Substitutions in a helical minibinder against the sulfurtransferase GlpE

The target was GlpE, a thiosulfate sulfurtransferase from Gammaproteobacteria.

Target sequence: MKKFSTVTVTGMPELLAADDALLLDCRLLRDYREGHIENAMHAHDDLVESLIKKADKATPLVIYCYHGHSSEHLAELFGNFGFQNVYSVEGGYARWLESRPPA

Starting binder, 63 residues: MSKKEELKKLKKEMKKVLRIARKKLEQYEPGSEEGIKMFSLLLKIYFSMMRDYLELEEEIENE

Backbone model:
């Protein structure tokens, strides 16, 4: 049974409206530093370990990567460790960039 | 071995590491020092593999 759901870029704001929701960027650190979705945390090993050990399992997790493939792996990881509200962003950062309103 | 075959193999190995890590967490009592150390090591291995996966995927897309 799949332990996570998918969400579109347009569906992200509703999920992230929850006060305790976390937005996780699982791209490489160098790309995260060059630019990331507002309020996204870089999902490196220490952060993920801390969340698995300490976070409330009901915490909504919205996870994106480059194109929506690798984020499913991390979403599956969180689901296997008991997280109940895990979402992988379809199309990833690439799709989010395409959907941004013009400056 | 082609880069696509390497990516598929790496994906499989990552799933294996995840399964092992979950099983290790189940085998030890909550708060066990040995269990915590083993879980932390397996998670570091998983993320090392994830980094390799992401880099290989980028190479394929840039071909």
């Amino acid at each position: 049974m799949k332990k996570f759901s998918t969400v579109t870029v347009t569906g992200m704001p509703e999920l992230l409206a929850a006060d305790d929701a976390l937005l996780l960027d699982c791209r490489l650190l160098r790309d995260y530093r060059e630019g990331h979705i507002e309020n996204a945390m870089h999902a490196h090993d220490d952060l993920v370990e801390s969340l698995i050990k300490k976070a409330d399992k009901a915490t909504p997790l919205v996870i994106y990567c480059y194109h929506g493939h690798s984020s499913e792996h991390l979403a599956e990881l969180f689901g296997n460790f008991g997280f109940q509200n895990v979402y992988s962003v379809e199309g990833g950062y690439a799709r989010w960039l395409e959907s941004r309103p013009p400056a | 071995m082609s880069k696509k075959e390497e990516l598929k193999k790496l994906k499989k190995e990552m799933k294996k590491v995840l399964r092992i890590a979950r099983k290790k967490l189940e085998q030890y009592e909550p708060g066990s020092e040995e269990g915590i150390k083993m879980f932390s090591l397996l998670l570091k291995i998983y993320f090392s593999m994830m980094r390799d996966y992401l880099e290989l995927e980028e190479e394929i897309e840039n071909e």

The site on GlpE included a helical face bearing Val48, Ile52, His73, Leu74, Leu77 and Phe81, with charged Asp45, Glu49 and Lys53 alongside. It extended to Arg30, Asp31 and the loops around Leu28 and Tyr66. The binder met it with two helices, the second supplying most contacts. All structures and binding effects here were computed, not measured, and may be mistaken. Each variant was built on the running best and compared with it.

Glu58Lys, in the binder's second helix, improved the modelled interface and became the running best. The glutamate had formed a salt bridge with target Arg30, whereas the lysine paired with target Asp31. That pairing apparently outweighed the cost of a positive charge near Arg30.

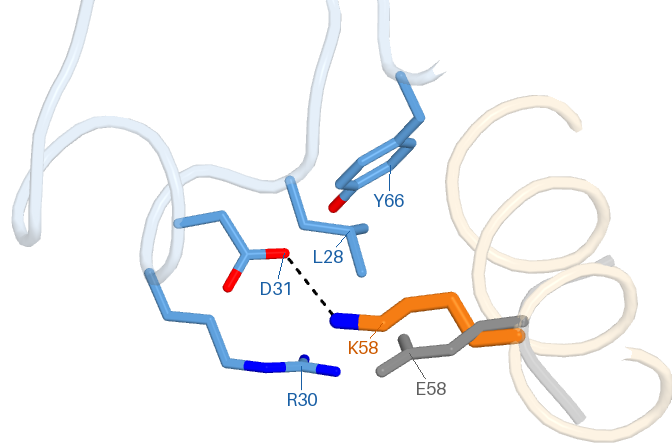
Glu58Lys beside target Leu28, Arg30, Asp31 and Tyr66, with the old side chain gray, the new one orange and target residues blue. In every panel, a dashed line is a polar contact in that particular model; the text goes by what most predictions agree on, which may be fewer bonds.

With Ile36Asp, near the start of the second helix, the modelled interface improved, and the substitution was kept. Isoleucine had only grazed target Glu49 and Lys53. Aspartate formed a salt bridge with Lys53, probably a better use of these charged surroundings.

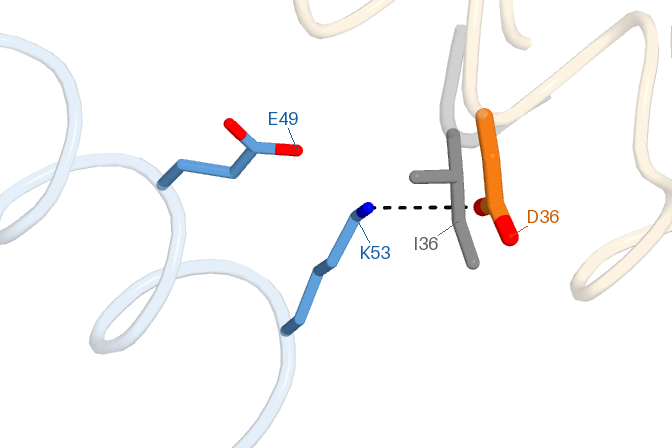
Ile36Asp with target Glu49 and Lys53.

Leu25Ile, in the first helix, left the modelled interface essentially unchanged and was not kept. Leucine had rested against target Phe81, which isoleucine scarcely reached, suggesting that this contact contributed little.

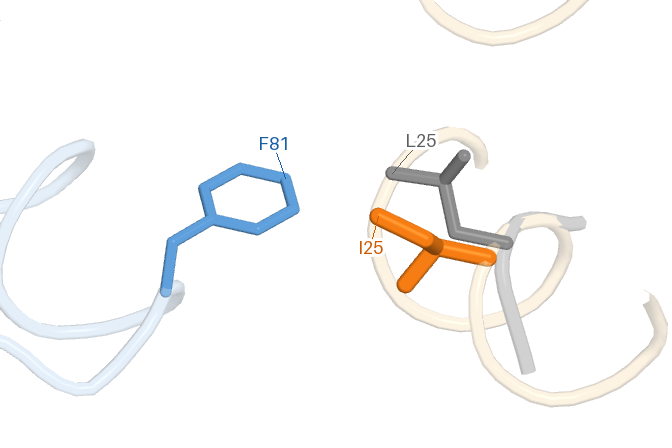
Leu25Ile with target Phe81.

Tyr46Phe and Lys58Glu together made the modelled interface deteriorate, and both were dropped. Without its hydroxyl, binder residue 46 lost a hydrogen bond to the backbone of target His73, though it packed against His73, Leu74 and Leu77. Glu58 gave up packing on target Tyr66 and faced Asp31 with a like charge instead of a salt bridge. Given the earlier gain from lysine, this reversal was the likelier cause.

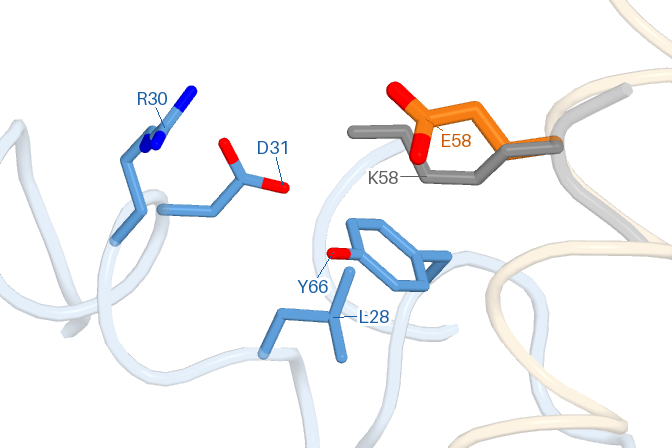
Lys58Glu with target Leu28, Arg30, Asp31 and Tyr66.

Ser40Arg made no appreciable difference to the modelled interface, so serine stayed. Its hydrogen bond to target Glu49 became a salt bridge with added packing, but the arginine also lay near target Lys53. Attraction and repulsion may have cancelled.

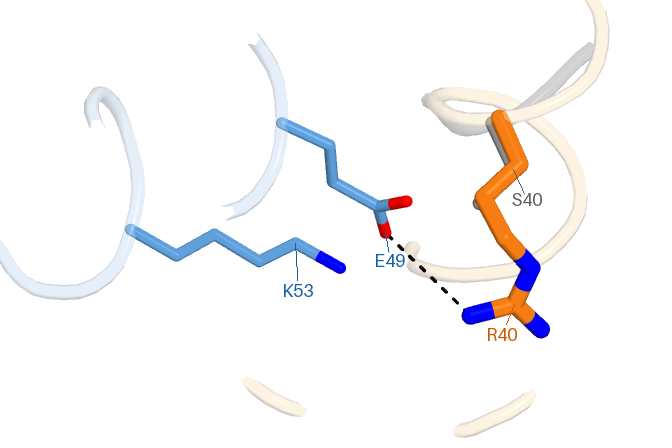
Ser40Arg with target Glu49 and Lys53.

Met50Val caused a large deterioration in the modelled interface and was discarded. Methionine, midway along the second helix, had only brushed target Ser70, His73 and Leu74, and the variant could not be placed reliably. Such light contacts did not explain the loss, although valine's shorter reach and poorer fit in helices may have mattered.

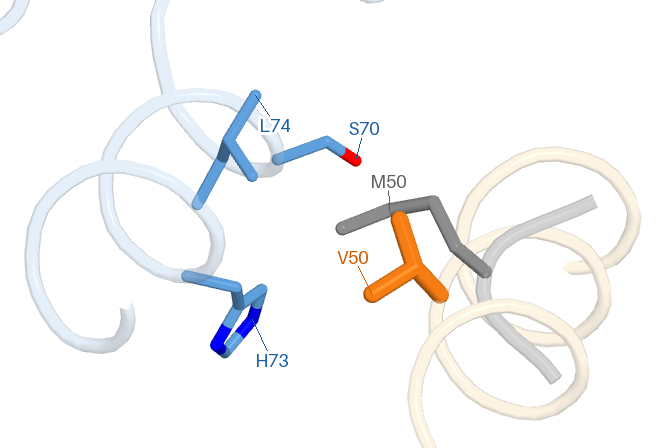
Met50Val with target Ser70, His73 and Leu74.

Leu43Ile with Phe47Met improved the modelled interface, giving a new running best. Binder Ile43 kept the packing on target Glu49 and added Leu77. Met47 retained target Asp45, Val48 and Leu74 but lost His44. Binder Met50 now packed on target Cys26 and Leu74, and binder Arg22 on Phe81, while the salt bridges from binder Asp36 and Lys44 disappeared. Flexible methionine in place of a rigid ring may have let the helix settle closer, but neither substitution could be credited alone.

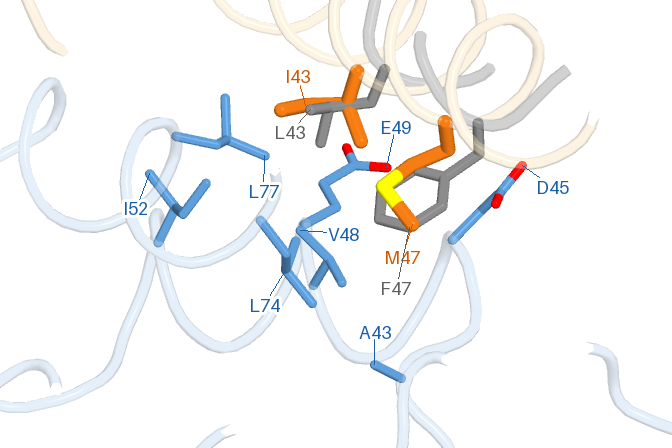
Leu43Ile and Phe47Met with target Asp45, Val48, Glu49, Ile52, Leu74 and Leu77.

Under Ile43Lys and Glu57Gln the modelled interface deteriorated sharply, and neither was retained. Isoleucine had packed against target Glu49 and Leu77, and glutamate had hydrogen-bonded to target Ser70. The new binding arrangement was too uncertain to read. A charge pushed toward hydrophobic Leu77 was a plausible problem, though the glutamine could also have contributed.

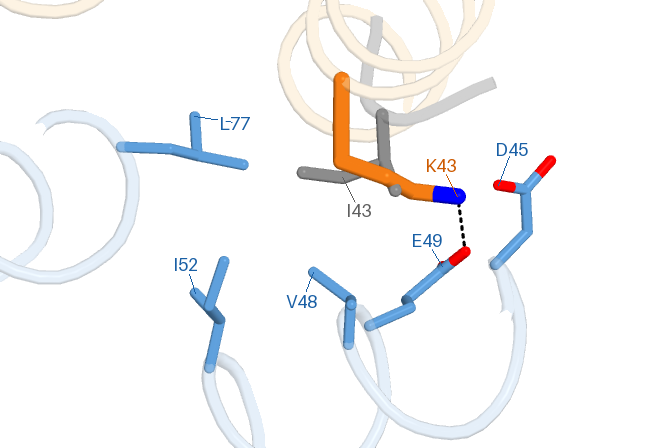
Ile43Lys with target Asp45, Val48, Glu49, Ile52 and Leu77.

Leu18Tyr, in the first helix, made the modelled interface deteriorate and was set aside. Leucine had packed on target Glu76, Leu77 and Asn80, whereas tyrosine held only Leu77. Binder Ile43 also lost target Leu77, and binder Met47 lost Leu74, as though the larger ring had disturbed the second helix's seating.

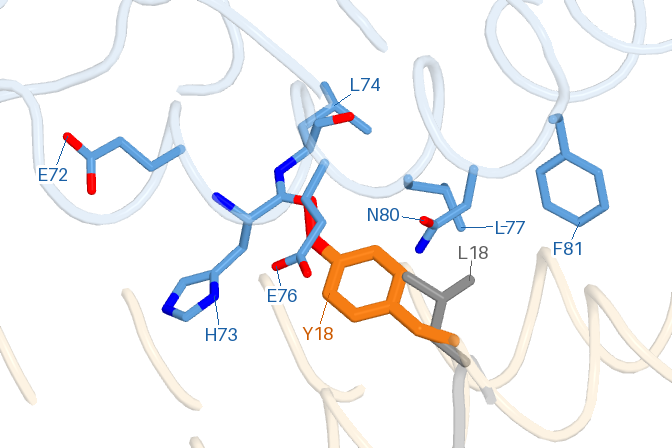
Leu18Tyr with target Glu76, Leu77, Asn80 and Phe81.

The modelled interface held level with Tyr46Trp and Glu55Trp, and the running best stood. Binder Trp46 exchanged the hydrogen bond to target His73 for added packing on Leu74, which binder Met47 and Met50 no longer touched. Trp55 made no lasting contact, giving up glutamate's packing on target Leu28 and salt bridge with Arg30. Binder Tyr53 gained a hydrogen bond to His73, so gains may have offset losses.

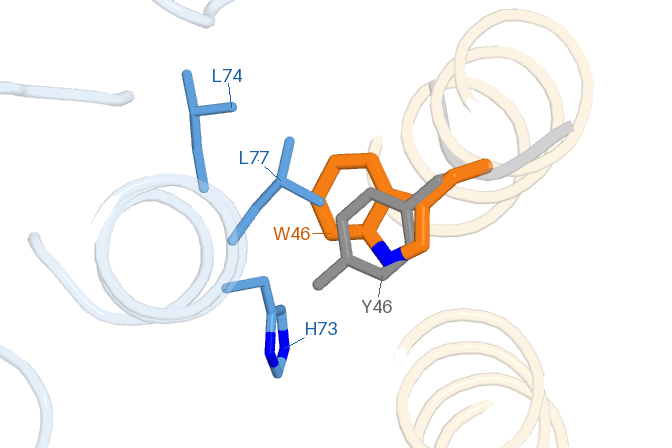
Tyr46Trp with target His73, Leu74 and Leu77.

After Phe39Asn the modelled interface deteriorated, so phenylalanine remained. Its ring had covered target Glu49, Ile52, Lys53 and Phe81, while the small, polar asparagine reached only Phe81. Binder Arg22 also lost its hold on target Asn80 and Phe81. New packing by binder Leu42 and Ile43 apparently could not replace the missing nonpolar bulk.

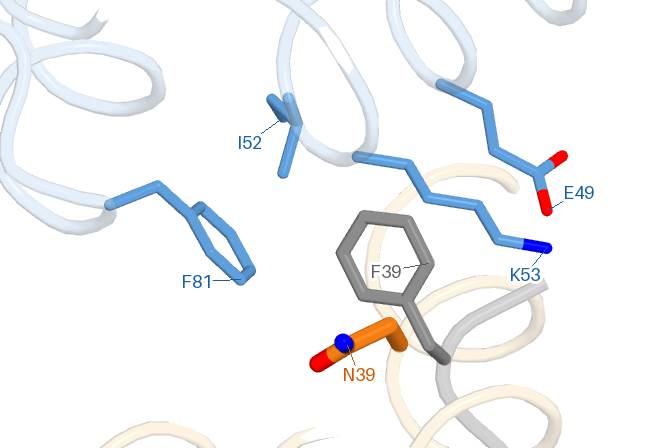
Phe39Asn with target Glu49, Ile52, Lys53 and Phe81.

Combining Glu55Asp with Glu57Met produced a severe deterioration in the modelled interface, and the pair was dropped. The shorter Asp55 lost the salt bridge with target Arg30 and hardly reached Leu28. Met57 lost the hydrogen bond to target Ser70 and found no steady partner. Since Glu55's contacts had already been lost in a neutral variant, suspicion fell more on position 57, without proof.

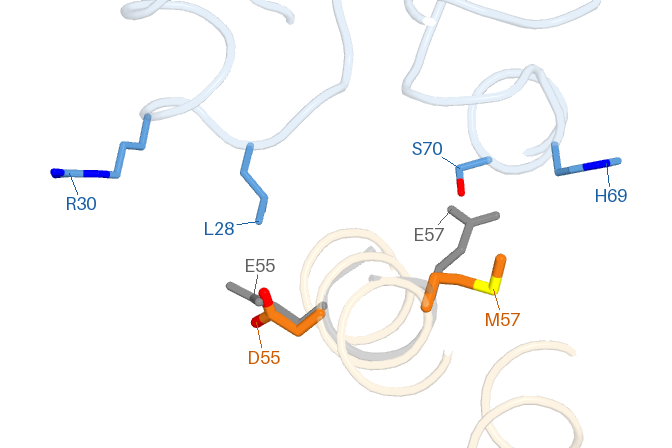
Glu55Asp and Glu57Met with target Leu28, Arg30, His69 and Ser70.

Leu18Tyr paired with Arg22Gln made the modelled interface deteriorate, and neither was carried forward. Tyrosine lost target Glu76 but packed on Leu77 and Asn80, hydrogen-bonding to the latter. Glutamine kept arginine's bond to the Asn80 backbone and its Phe81 contact, but not its packing on Asn80. As with Leu18Tyr alone, binder Ile43 and Met47 lost target Leu77 and Leu74, again suggesting that the ring fitted poorly.

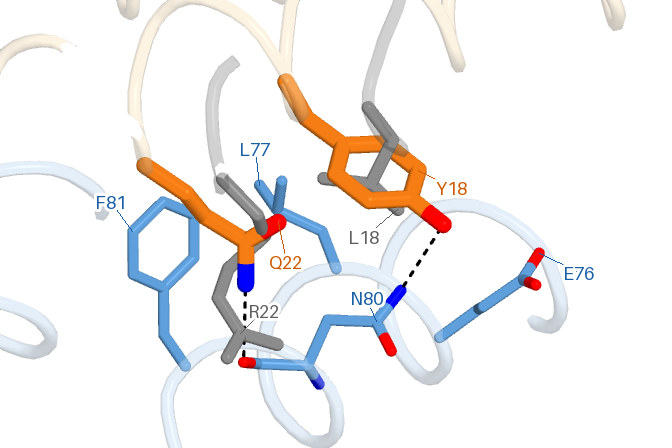
Leu18Tyr and Arg22Gln with target Glu76, Leu77, Asn80 and Phe81.

With Met47Lys and Glu61Thr, the modelled interface deteriorated greatly, leaving the running best in place. Lysine still packed on target Asp45 and Val48 and bonded to the backbone of target Ala43, but lost Leu74. Threonine, near the binder's end, lost glutamate's hydrogen bond to target His67. Partly burying a charge at 47 was probably costly, though the two effects were not separated.

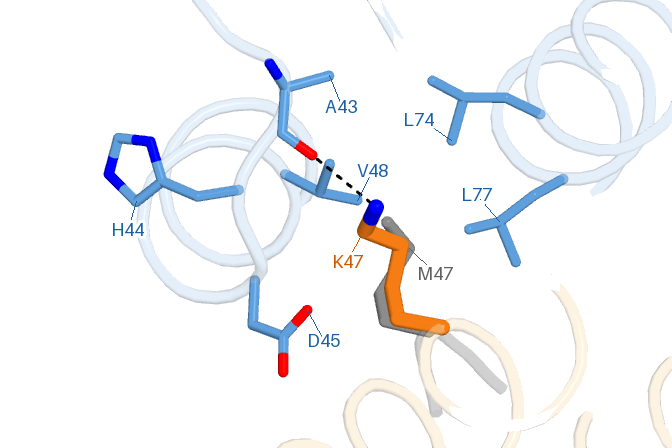
Met47Lys with target Ala43, Asp45, Val48 and Leu74.

Tyr46Phe alone had little effect on the modelled interface and was not adopted. The ring still packed on target His73 and Leu77, so the lost backbone hydrogen bond seemed dispensable. Although the background had changed, this supported blaming Lys58Glu for the earlier paired result.

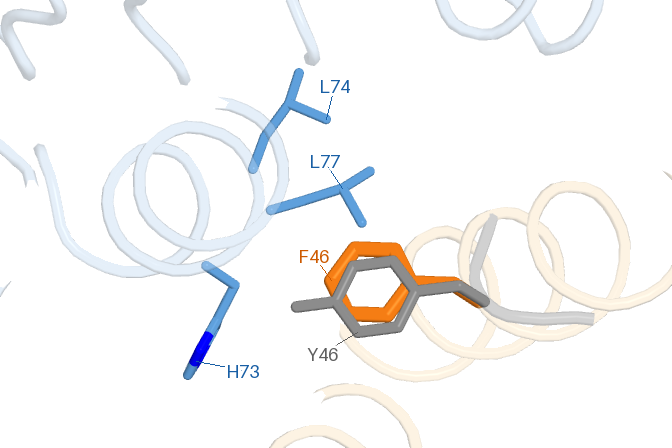
Tyr46Phe with target His73, Leu74 and Leu77.

Lys11Glu and Phe39Met together improved the modelled interface, and both entered the running best. Residue 11, in the first helix, packed on target His73 before and after. Met39 kept target Lys53 and Phe81 but released Glu49 and Ile52. Binder Asp36 regained its salt bridge with Lys53, to which binder Ser40 now hydrogen-bonded, although binder Arg22 lost contacts and approached the like charge of target Lys3. Methionine may have preserved nonpolar cover while making room around Lys53, but its share of the gain was unknown.

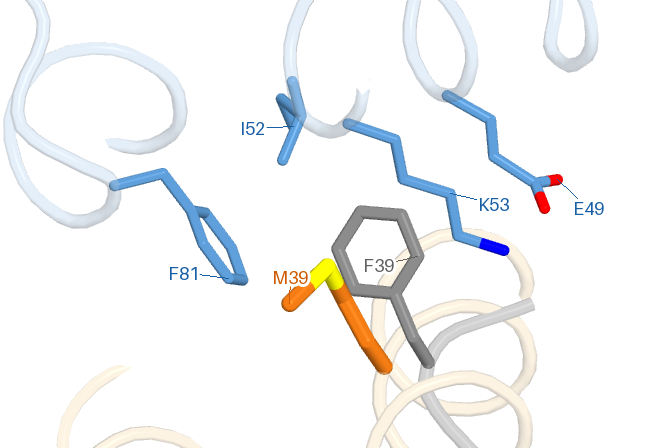
Phe39Met with target Glu49, Ile52, Lys53 and Phe81.

Leu54Phe with Glu55Leu brought a steep deterioration in the modelled interface and was not kept. Binder Leu54 had nestled against target Arg27, Leu28, Tyr66 and Ser70. Phenylalanine retained only Ser70 of these and shifted to Cys26 and Cys65, while Leu55 lost glutamate's contacts with target Leu28 and Arg30. The ring may have been too large for this recess, though it was never tried alone.

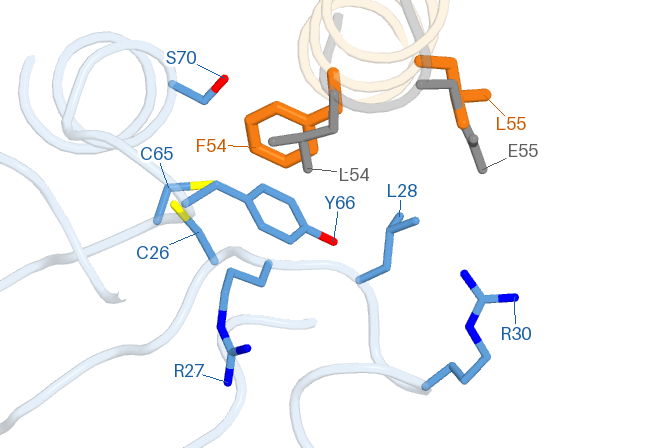
Leu54Phe and Glu55Leu with target Cys26, Arg27, Leu28, Arg30, Cys65, Tyr66 and Ser70.

The best design overall carried Lys11Glu, Ile36Asp, Phe39Met, Leu43Ile, Phe47Met and Glu58Lys. Its modelled interface was confidently predicted and far better than the starting one.

Final binder: MSKKEELKKLEKEMKKVLRIARKKLEQYEPGSEEGDKMMSLLIKIYMSMMRDYLELEKEIENE

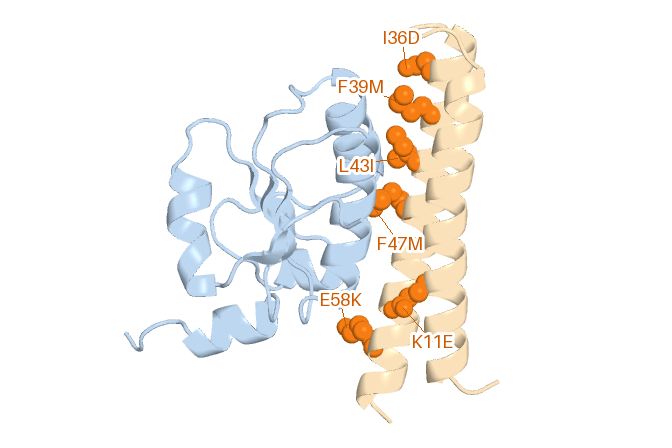
The whole final complex, with the target pale blue, the binder pale orange and side chains that differ from the start as orange spheres.

The predictions favored a nonpolar stripe along the binder's second helix: Met39 against target Lys53 and Phe81, Ile43 against Glu49, Ile52 and Phe81, Met47 against Val48 and Leu74, Met50 against Cys26, Ser70 and His73, and Leu54 against Leu28 and Tyr66. Binder position 46 accepted each aromatic ring tried over target His73 and Leu77, while position 18 favored leucine over tyrosine.

Around that stripe, the predictions favored matched polar partners: binder Asp36 for target Lys53, and binder Lys58 for target Asp31. Binder Glu57 and Glu61 seemed worth retaining, although they changed only in pairs and Glu57's bond to target Ser70 was not evident in the final model. They disfavored asparagine at binder position 39, valine at 50 and, less certainly because other substitutions came with them, lysine at 43 or 47 and phenylalanine at 54.